# Designing a nanobody against a DUF4160 protein

An aspartate projects from a helix of the target, a DUF4160 domain-containing protein from Coriobacteriaceae. In the starting design, a nanobody surrounds it with an arginine, a tyrosine and a serine, while the binder's CDR3 loop runs along a nearby target strand.

Target sequence: MLGRHRGNKPRLFLFQGFAIFFWTGEDGELVHVHVAKGRPTVGATKIWLTRNGGCVLASNGSKLCKKDLANVMDFVLANHAEICDRWKAYFHGDISFYK

Starting binder sequence: QVQLVESGGALVQPGGSLRLSCAASGRISSFNGIRWYRQAPGKEREWVAYIQWDSDSKLYEDSVKGRFTISRDDARNTVYLQMNSLKPEDTAVYYCAASKFEGDEMVLYWGQGTQVTVSS

Backbone model:
């Protein structure tokens, strides 16, 4: 279950109109989130979480402008621990970081 | 390297108010924004509030909305956190941090922290 266990949605957060999420088929991948405008979509912006509490832009498929990207990445930093906890809980395994 | 110095932490009674300051030694406009975190004993550091420098956009963690206000004084290179209606749960070391997009990474530069204790 994602988030506060409110339902069957894949979304972790809704922040300033952006959906922040991971897909159910990402077991075994390096921990990351996707960011899309409105609702989850394929090819969305991808952000890796780092072991030391940071984050790194992998791709910007949702074409967030620099301001929105900075705001979303700052939000991801604020929720780094919760994102990692949810990832571990959802995939029932050890977590691996981009760096 | 930018240095950030927090000040204003104190012991206050529940319901009280306190204003924290975060003074930067370098040009603060070179960062994406300034934010406050807090860390209570035995707990992980959590984000509290954020101000984005170029837009003046302000964001708050849900538990502090309506009670805390982040603001800035560009002339003094300083960000403030006004904390009202303080609760024992707000007891923590409060840190300011500046964020900068370096390459493809969002990097934080941290201050030393200031202790806030809310207790009778």
């Amino acid at each position: 279950m994602l988030g506060r266990h409110r339902g069957n949605k894949p979304r972790l957060f809704l922040f300033q109109g952006f959906a922040i999420f991971f897909w159910t088929g990402e077991d075994g991948e390096l921990v990351h989130v996707h960011v899309a405008k409105g609702r989850p979509t394929v090819g969305a912006t991808k952000i890796w979480l780092t072991r030391n509490g940071g984050c790194v832009l992998a791709s910007n498929g949702s074409k967030l402008c620099k301001k929105d990207l900075a705001n979303v990445m700052d939000f991801v930093l604020a929720n780094h621990a919760e994102i990692c906890d949810r990832w571990k809980a959802y995939f029932h395994g050890d977590i691996s970081f981009y760096k | 390297q930018v240095q950030l110095v927090e000040s204003g932490g104190a012991l206050v009674q529940p319901g009280g108010s306190l204003r924290l300051s975060c003074a930067a030694s370098g040009r603060i406009s070179s960062f994406n924004g300034i934010r406050w975190y807090r860390q209570a004993p035995g707990k992980e550091r959590e984000w509290v509030a954020y101000i984005q420098w170029d837009s003046d956009s302000k964001l708050y963690e849900d538990s502090v909305k309506g009670r805390f206000t982040i603001s800035r004084d560009d002339a003094r290179n300083t960000v403030y956190l006004q904390m009202n209606s303080l609760k024992p749960e707000d007891t923590a070391v409060y840190y300011c941090a500046a964020s900068k997009f370096e390459g493809d990474e969002m990097v934080l530069y941290w201050g030393q922290g200031t202790q806030v204790t809310v207790s009778s």

The aspartate is the target's Asp74. Numbering is sequential along each chain and follows no antibody scheme. All structures and outcomes here are computed rather than measured, so real binding may differ. Each variant changes a binder residue in the working design, the best so far, and is compared with that design.

## Valine in place of Asn32

Asn32, in CDR1, only grazes the target's Ala70. What does valine do here?

Prediction: Binding is expected to stay about the same, and asparagine remains. Valine also grazes Ala70, but the pose shifts. Binder Trp47 gains packing against target Phe15 and Gln16, while other contacts go, including a backbone hydrogen bond to target Leu57. These effects may cancel.

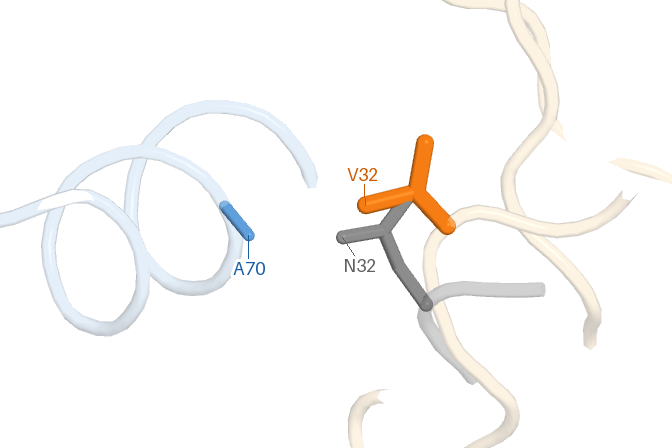
Valine (orange) in place of the binder's Asn32 (gray), with target Ala70 (blue). Only one of the repeated predictions is pictured each time, with dashes for its possible hydrogen bonds; a bond that most other predictions lack is treated as absent in the text.

## Lysine in place of Ser99

Ser99, in CDR3, hydrogen-bonds to the target's Asp74. How does a positively charged lysine fare?

Prediction: The variant ranks far worse and is dropped. Its pose is too uncertain to assign contacts. Although the charges are complementary, lysine may be too long for the space serine occupies.

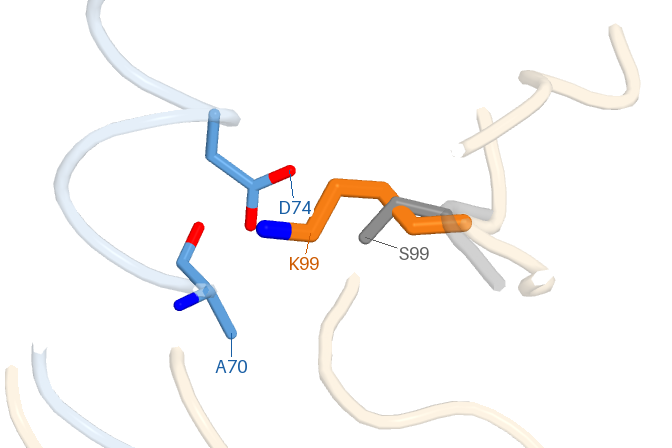
Lysine in place of Ser99, laid onto the earlier design's pose, with target Ala70 and Asp74.

## Methionine in place of Asp104

The backbone of Asp104, in CDR3, hydrogen-bonds to that of the target's Leu57. What follows from putting methionine here?

Prediction: The two designs come out about level, so aspartate stays. Methionine keeps the bond and adds packing against Leu57. A link made through the backbone probably depends little on the side chain.

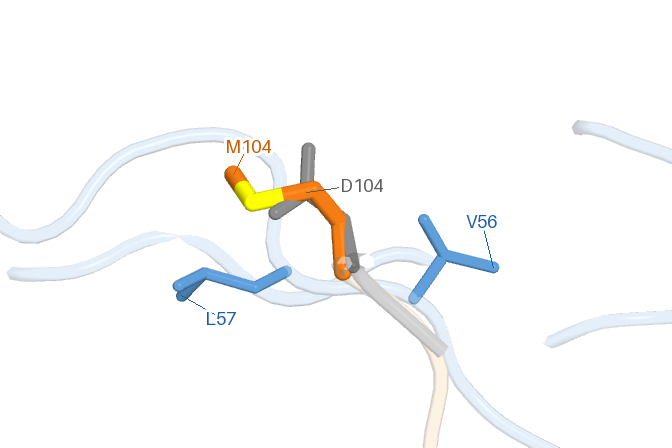
Methionine in place of Asp104, with target Val56 and Leu57.

## Alanine in place of Arg35

Arg35, in CDR1, forms a salt bridge with the target's Asp74 and hydrogen-bonds to its backbone. What happens with alanine?

Prediction: The ranking hardly moves, and arginine is retained. Alanine makes no lasting contact, but binder Asn32 now bonds to Asp74, and binder Glu105 to target Thr50. These new hydrogen bonds may compensate.

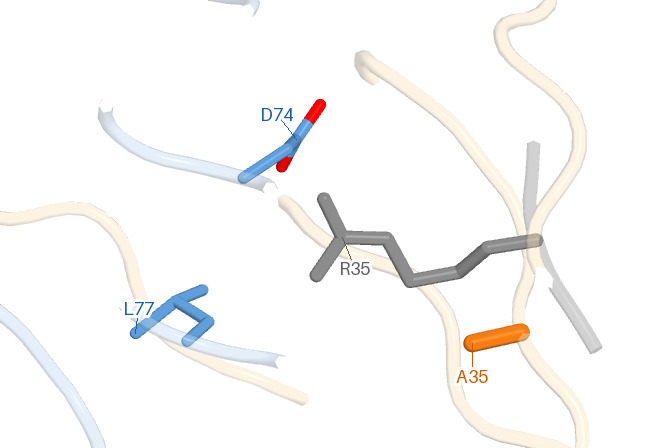
Alanine in place of Arg35, with target Asp74 and Leu77.

## Aspartate in place of Leu108

Leu108, in CDR3, rests against the target's Leu77. How does aspartate compare?

Prediction: This change is predicted to diminish binding and is set aside. Aspartate scarcely reaches Leu77, and binder Arg35 and Asp104 lose their hydrogen bonds to the target backbone. A charged group, which favors water, is probably a poor partner for this nonpolar surface.

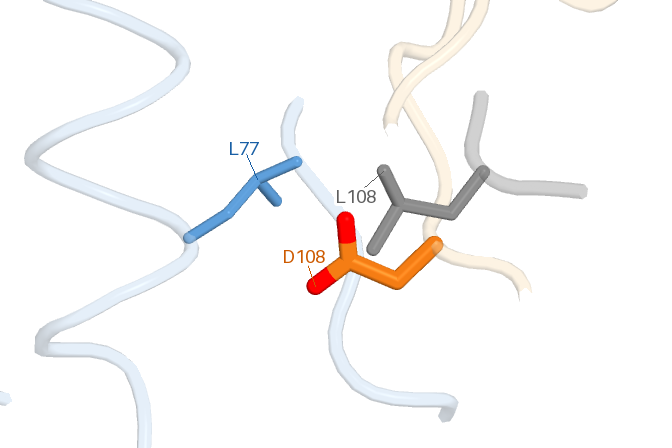
Aspartate in place of Leu108, with target Leu77.

## Asparagine in place of Met106

Met106, in CDR3, nestles against the target's Ala70, Met73 and Leu77 and shares a backbone hydrogen bond with its Cys55. What is the effect of asparagine?

Prediction: The variant comes out behind, so methionine stays. No reliable pose emerges. A shorter, polar side chain presumably cannot cover the hydrophobic patch as methionine does.

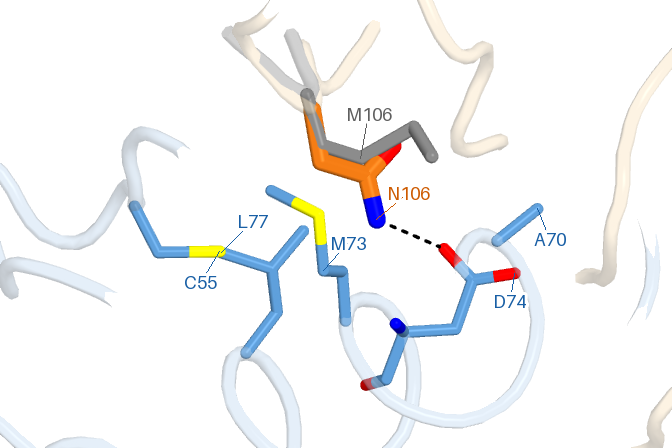
Asparagine in place of Met106, with target Cys55, Ala70, Met73, Asp74 and Leu77.

## Arginine in place of Leu59

Leu59, in CDR2, lies against the target's Phe15. Where does arginine leave the design?

Prediction: There is no clear gain or loss, and leucine remains. Arginine leans on target Phe75 instead, its long hydrocarbon stem perhaps standing in for leucine.

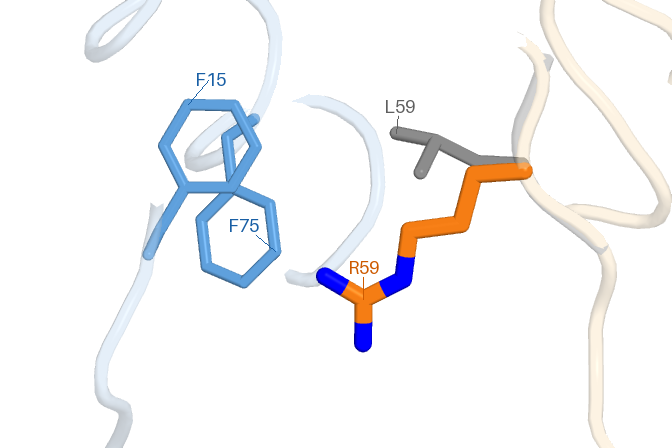
Arginine in place of Leu59, with the old binder laid onto the new pose beside target Phe15 and Phe75.

## Phenylalanine in place of Ser57

Ser57, in CDR2, has no consistent contact with the target. What does phenylalanine do in its place?

Prediction: The change is predicted to boost binding greatly, and this variant becomes the working design. The ring packs against target Phe15, and binder Asn32 gains a hydrogen bond to target Asp74. A hydrophobic side chain seems to suit this edge of the site better than a small polar one.

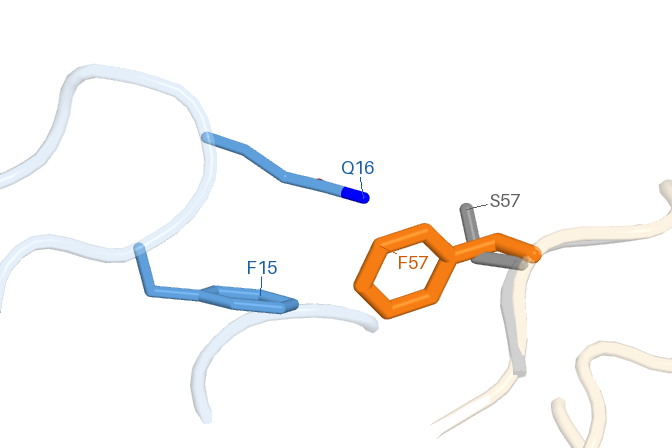
Phenylalanine in place of Ser57, with the old binder laid onto the new pose beside target Phe15 and Gln16.

## Leucine in place of Phe101

Phe101, in CDR3, sits against the target's Met73. How does the smaller leucine fare?

Prediction: Leucine comes out ahead and joins Phe57 in the working design. It still contacts Met73, and binder Asp104 now packs against target Leu57. Less bulk may let the loop settle closer to the target strand.

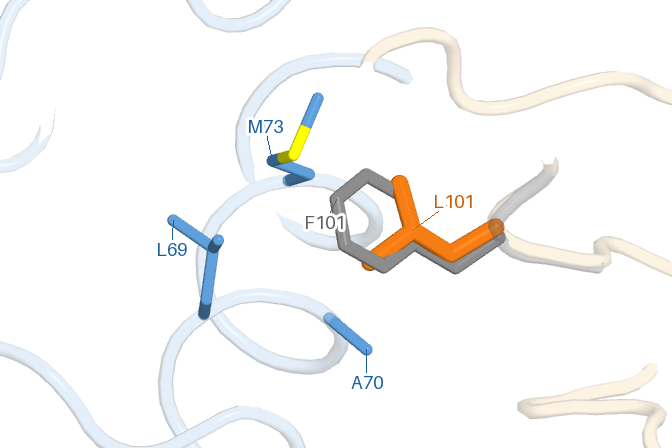
Leucine in place of Phe101, with target Leu69, Ala70 and Met73.

## Isoleucine in place of Phe57

The binder's Phe57 meets the target's Phe15. What happens when branched isoleucine replaces the ring?

Prediction: The variant ranks about the same, and phenylalanine stays. Isoleucine merely brushes target Gln16, and binder Asn32 loses a hydrogen bond to target Lys67. The contacts do not explain the tie, though hydrophobic character may matter more here than ring packing.

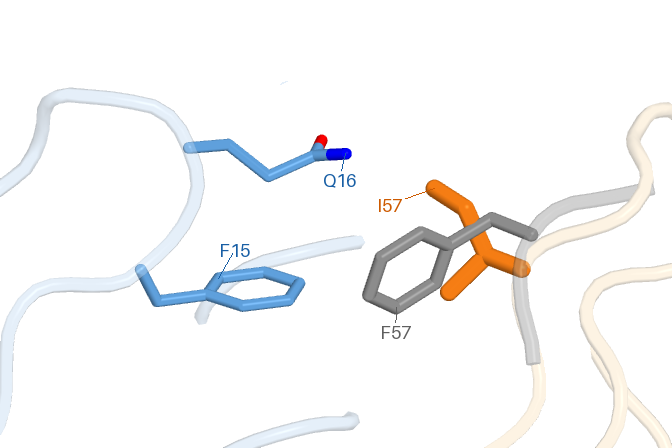
Isoleucine in place of Phe57, with target Phe15 and Gln16.

## Isoleucine in place of Asp104

Asp104 now has both packing and a backbone hydrogen bond with the target's Leu57. How does isoleucine compare?

Prediction: Modelled binding is essentially unchanged, so aspartate is kept. Isoleucine preserves both contacts and adds target Val56, while binder Leu101 reaches target Leu69. As with methionine, extra packing brings no evident benefit, suggesting that the backbone is what counts here.

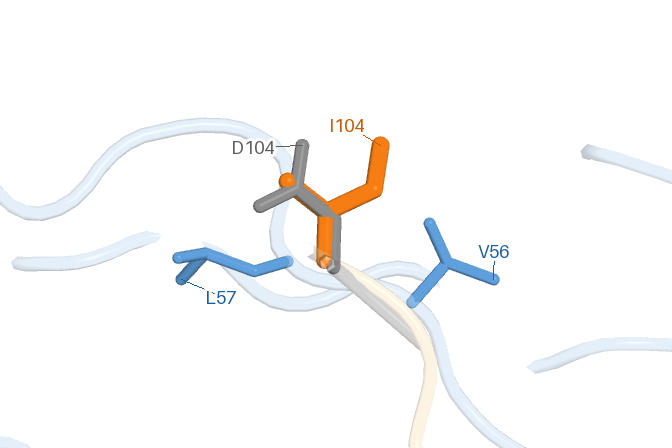
Isoleucine in place of Asp104, with target Val56 and Leu57.

## Lysine in place of Tyr50

Tyr50, in CDR2, lies against the target's Asp74 and hydrogen-bonds to it. What does lysine do at this position?

Prediction: It is predicted to destabilize the complex severely and is discarded. Lysine touches Asp74 and forms a salt bridge with it, but binder Asn32 loses hydrogen bonds to target Lys67 and Asn71, along with packing against target Ala70. The charge pair apparently cannot replace the broad ring and the contacts around it.

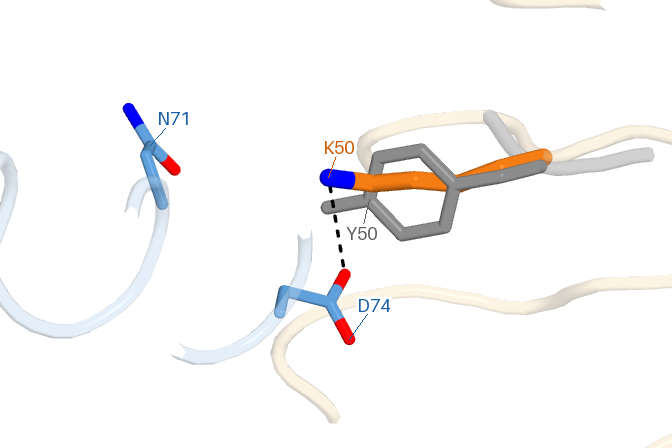
Lysine in place of Tyr50, with target Asn71 and Asp74.

## Tyrosine in place of Leu59

In the working design, Leu59 contacts the target's Phe75. What comes of placing tyrosine here?

Prediction: Neither design pulls ahead, and leucine stays. Tyrosine touches target Ala78 as well as Phe75. Taken with the arginine variant, this suggests a tolerant position.

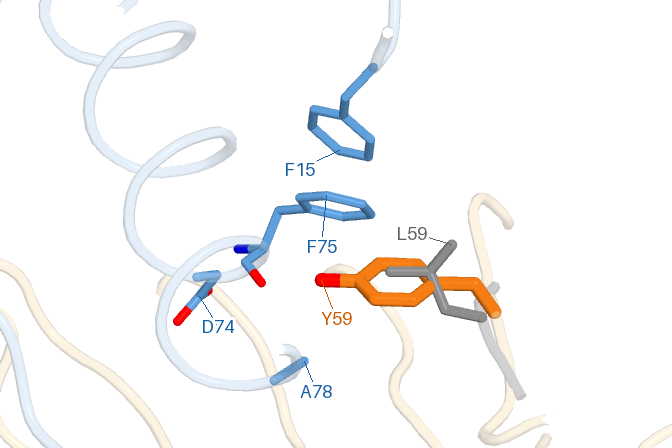
Tyrosine in place of Leu59, with target Phe15, Asp74, Phe75 and Ala78.

## Lysine in place of Phe57

The binder's Phe57 rests on the target's Phe15. How does lysine fare there?

Prediction: The result is a large predicted loss, so phenylalanine remains. Lysine lies against target Gln16 instead, and binder Asn32 loses its contacts with target Lys67 and Ala70. Since isoleucine is tolerated without Phe15 packing, the likelier problem is a charge where nonpolar side chains are favored.

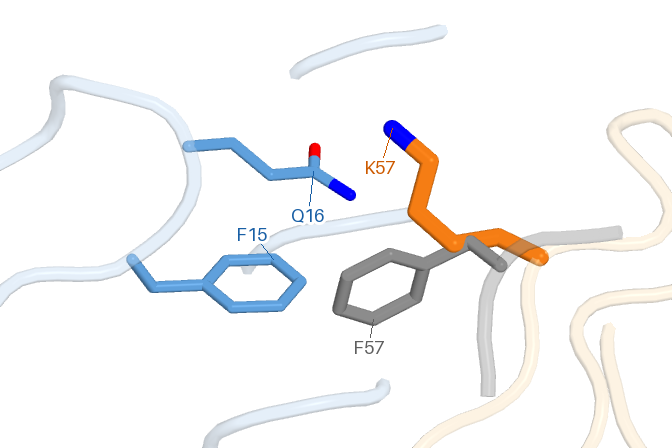
Lysine in place of Phe57, with target Phe15 and Gln16.

## Phenylalanine in place of Asn32

Asn32 now hydrogen-bonds to the target's Lys67, Asn71, Asp74 and Ala70 backbone, and packs against Ala70 and Asp74. What is the effect of phenylalanine?

Prediction: The variant falls far behind and is dropped. The ring keeps the packing but none of the hydrogen bonds, and binder Leu59 loses contact with target Phe75. Lost bonds and added bulk are plausible causes. The neutral result for valine comes from the starting design, where Asn32 has no such network to lose.

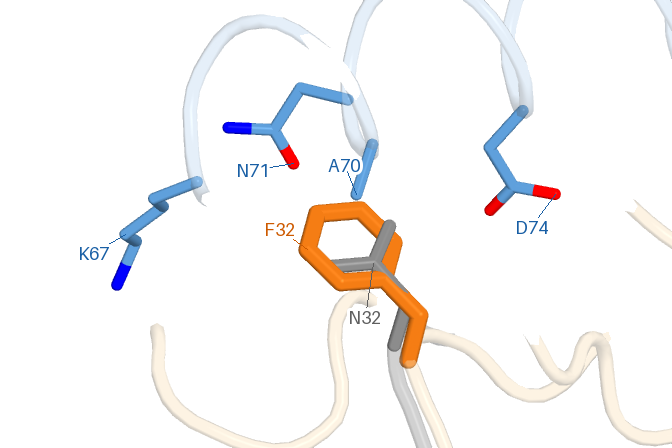
Phenylalanine in place of Asn32, with target Lys67, Ala70, Asn71 and Asp74.

## Serine in place of Gly33

Gly33, in CDR1, makes only glancing contact with the target's Asp74. What happens with serine?

Prediction: Serine is predicted to stabilize the complex and is carried forward. It hydrogen-bonds to Asp74, and binder Arg35 bonds to that residue's backbone. Binder Tyr50 trades its bond to Asp74 for packing against target Phe75 and Ala78, while binder Asn32 lets go of target Lys67. Serine is probably small enough to reach the aspartate without crowding it.

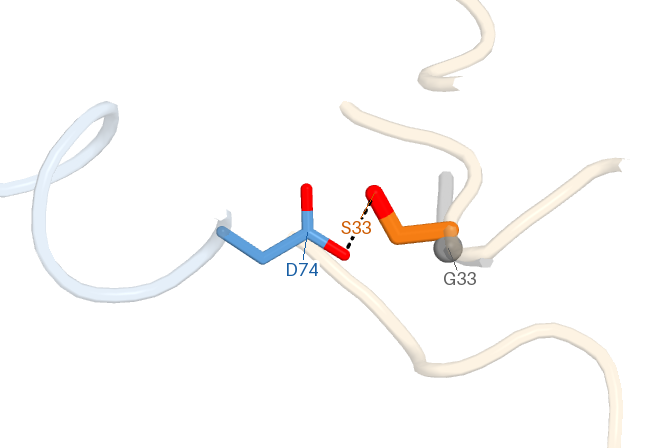
Serine in place of Gly33, with target Asp74.

## What this target wants from a binder

The best design overall has serine in place of Gly33, phenylalanine in place of Ser57 and leucine in place of Phe101. It ranks far better than the start, with a confidently predicted interface.

Final binder sequence: QVQLVESGGALVQPGGSLRLSCAASGRISSFNSIRWYRQAPGKEREWVAYIQWDSDFKLYEDSVKGRFTISRDDARNTVYLQMNSLKPEDTAVYYCAASKLEGDEMVLYWGQGTQVTVSS

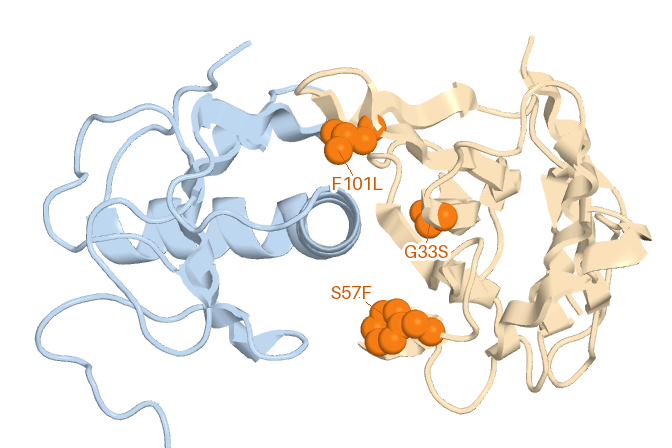
The final complex, with the target pale blue, the binder pale orange and the side chains that differ from the start as orange spheres.

Around the target's Asp74, the predictions favor compact hydrogen-bonding side chains at binder positions 32, 33 and 99, with the ring of Tyr50 alongside. Binder Arg35 adds a salt bridge, though it appears dispensable in the starting design.

Beside this polar center, they favor hydrophobic side chains. Binder Leu101, Met106 and Leu108 cover the target's Ala70, Met73 and Leu77, and either phenylalanine or isoleucine suits binder position 57, near target Phe15 and Gln16. Binder positions 104 and 106 hold the target strand through backbone hydrogen bonds. Positions 59 and 104 tolerate the replacements tried, without predicted gain.

The predictions argue against lysine at binder positions 50, 57 and 99, a bulky ring at 32, and short polar or charged residues at 106 and 108. Near the target's aspartate, size and hydrogen bonding appear to count for more than an opposite charge.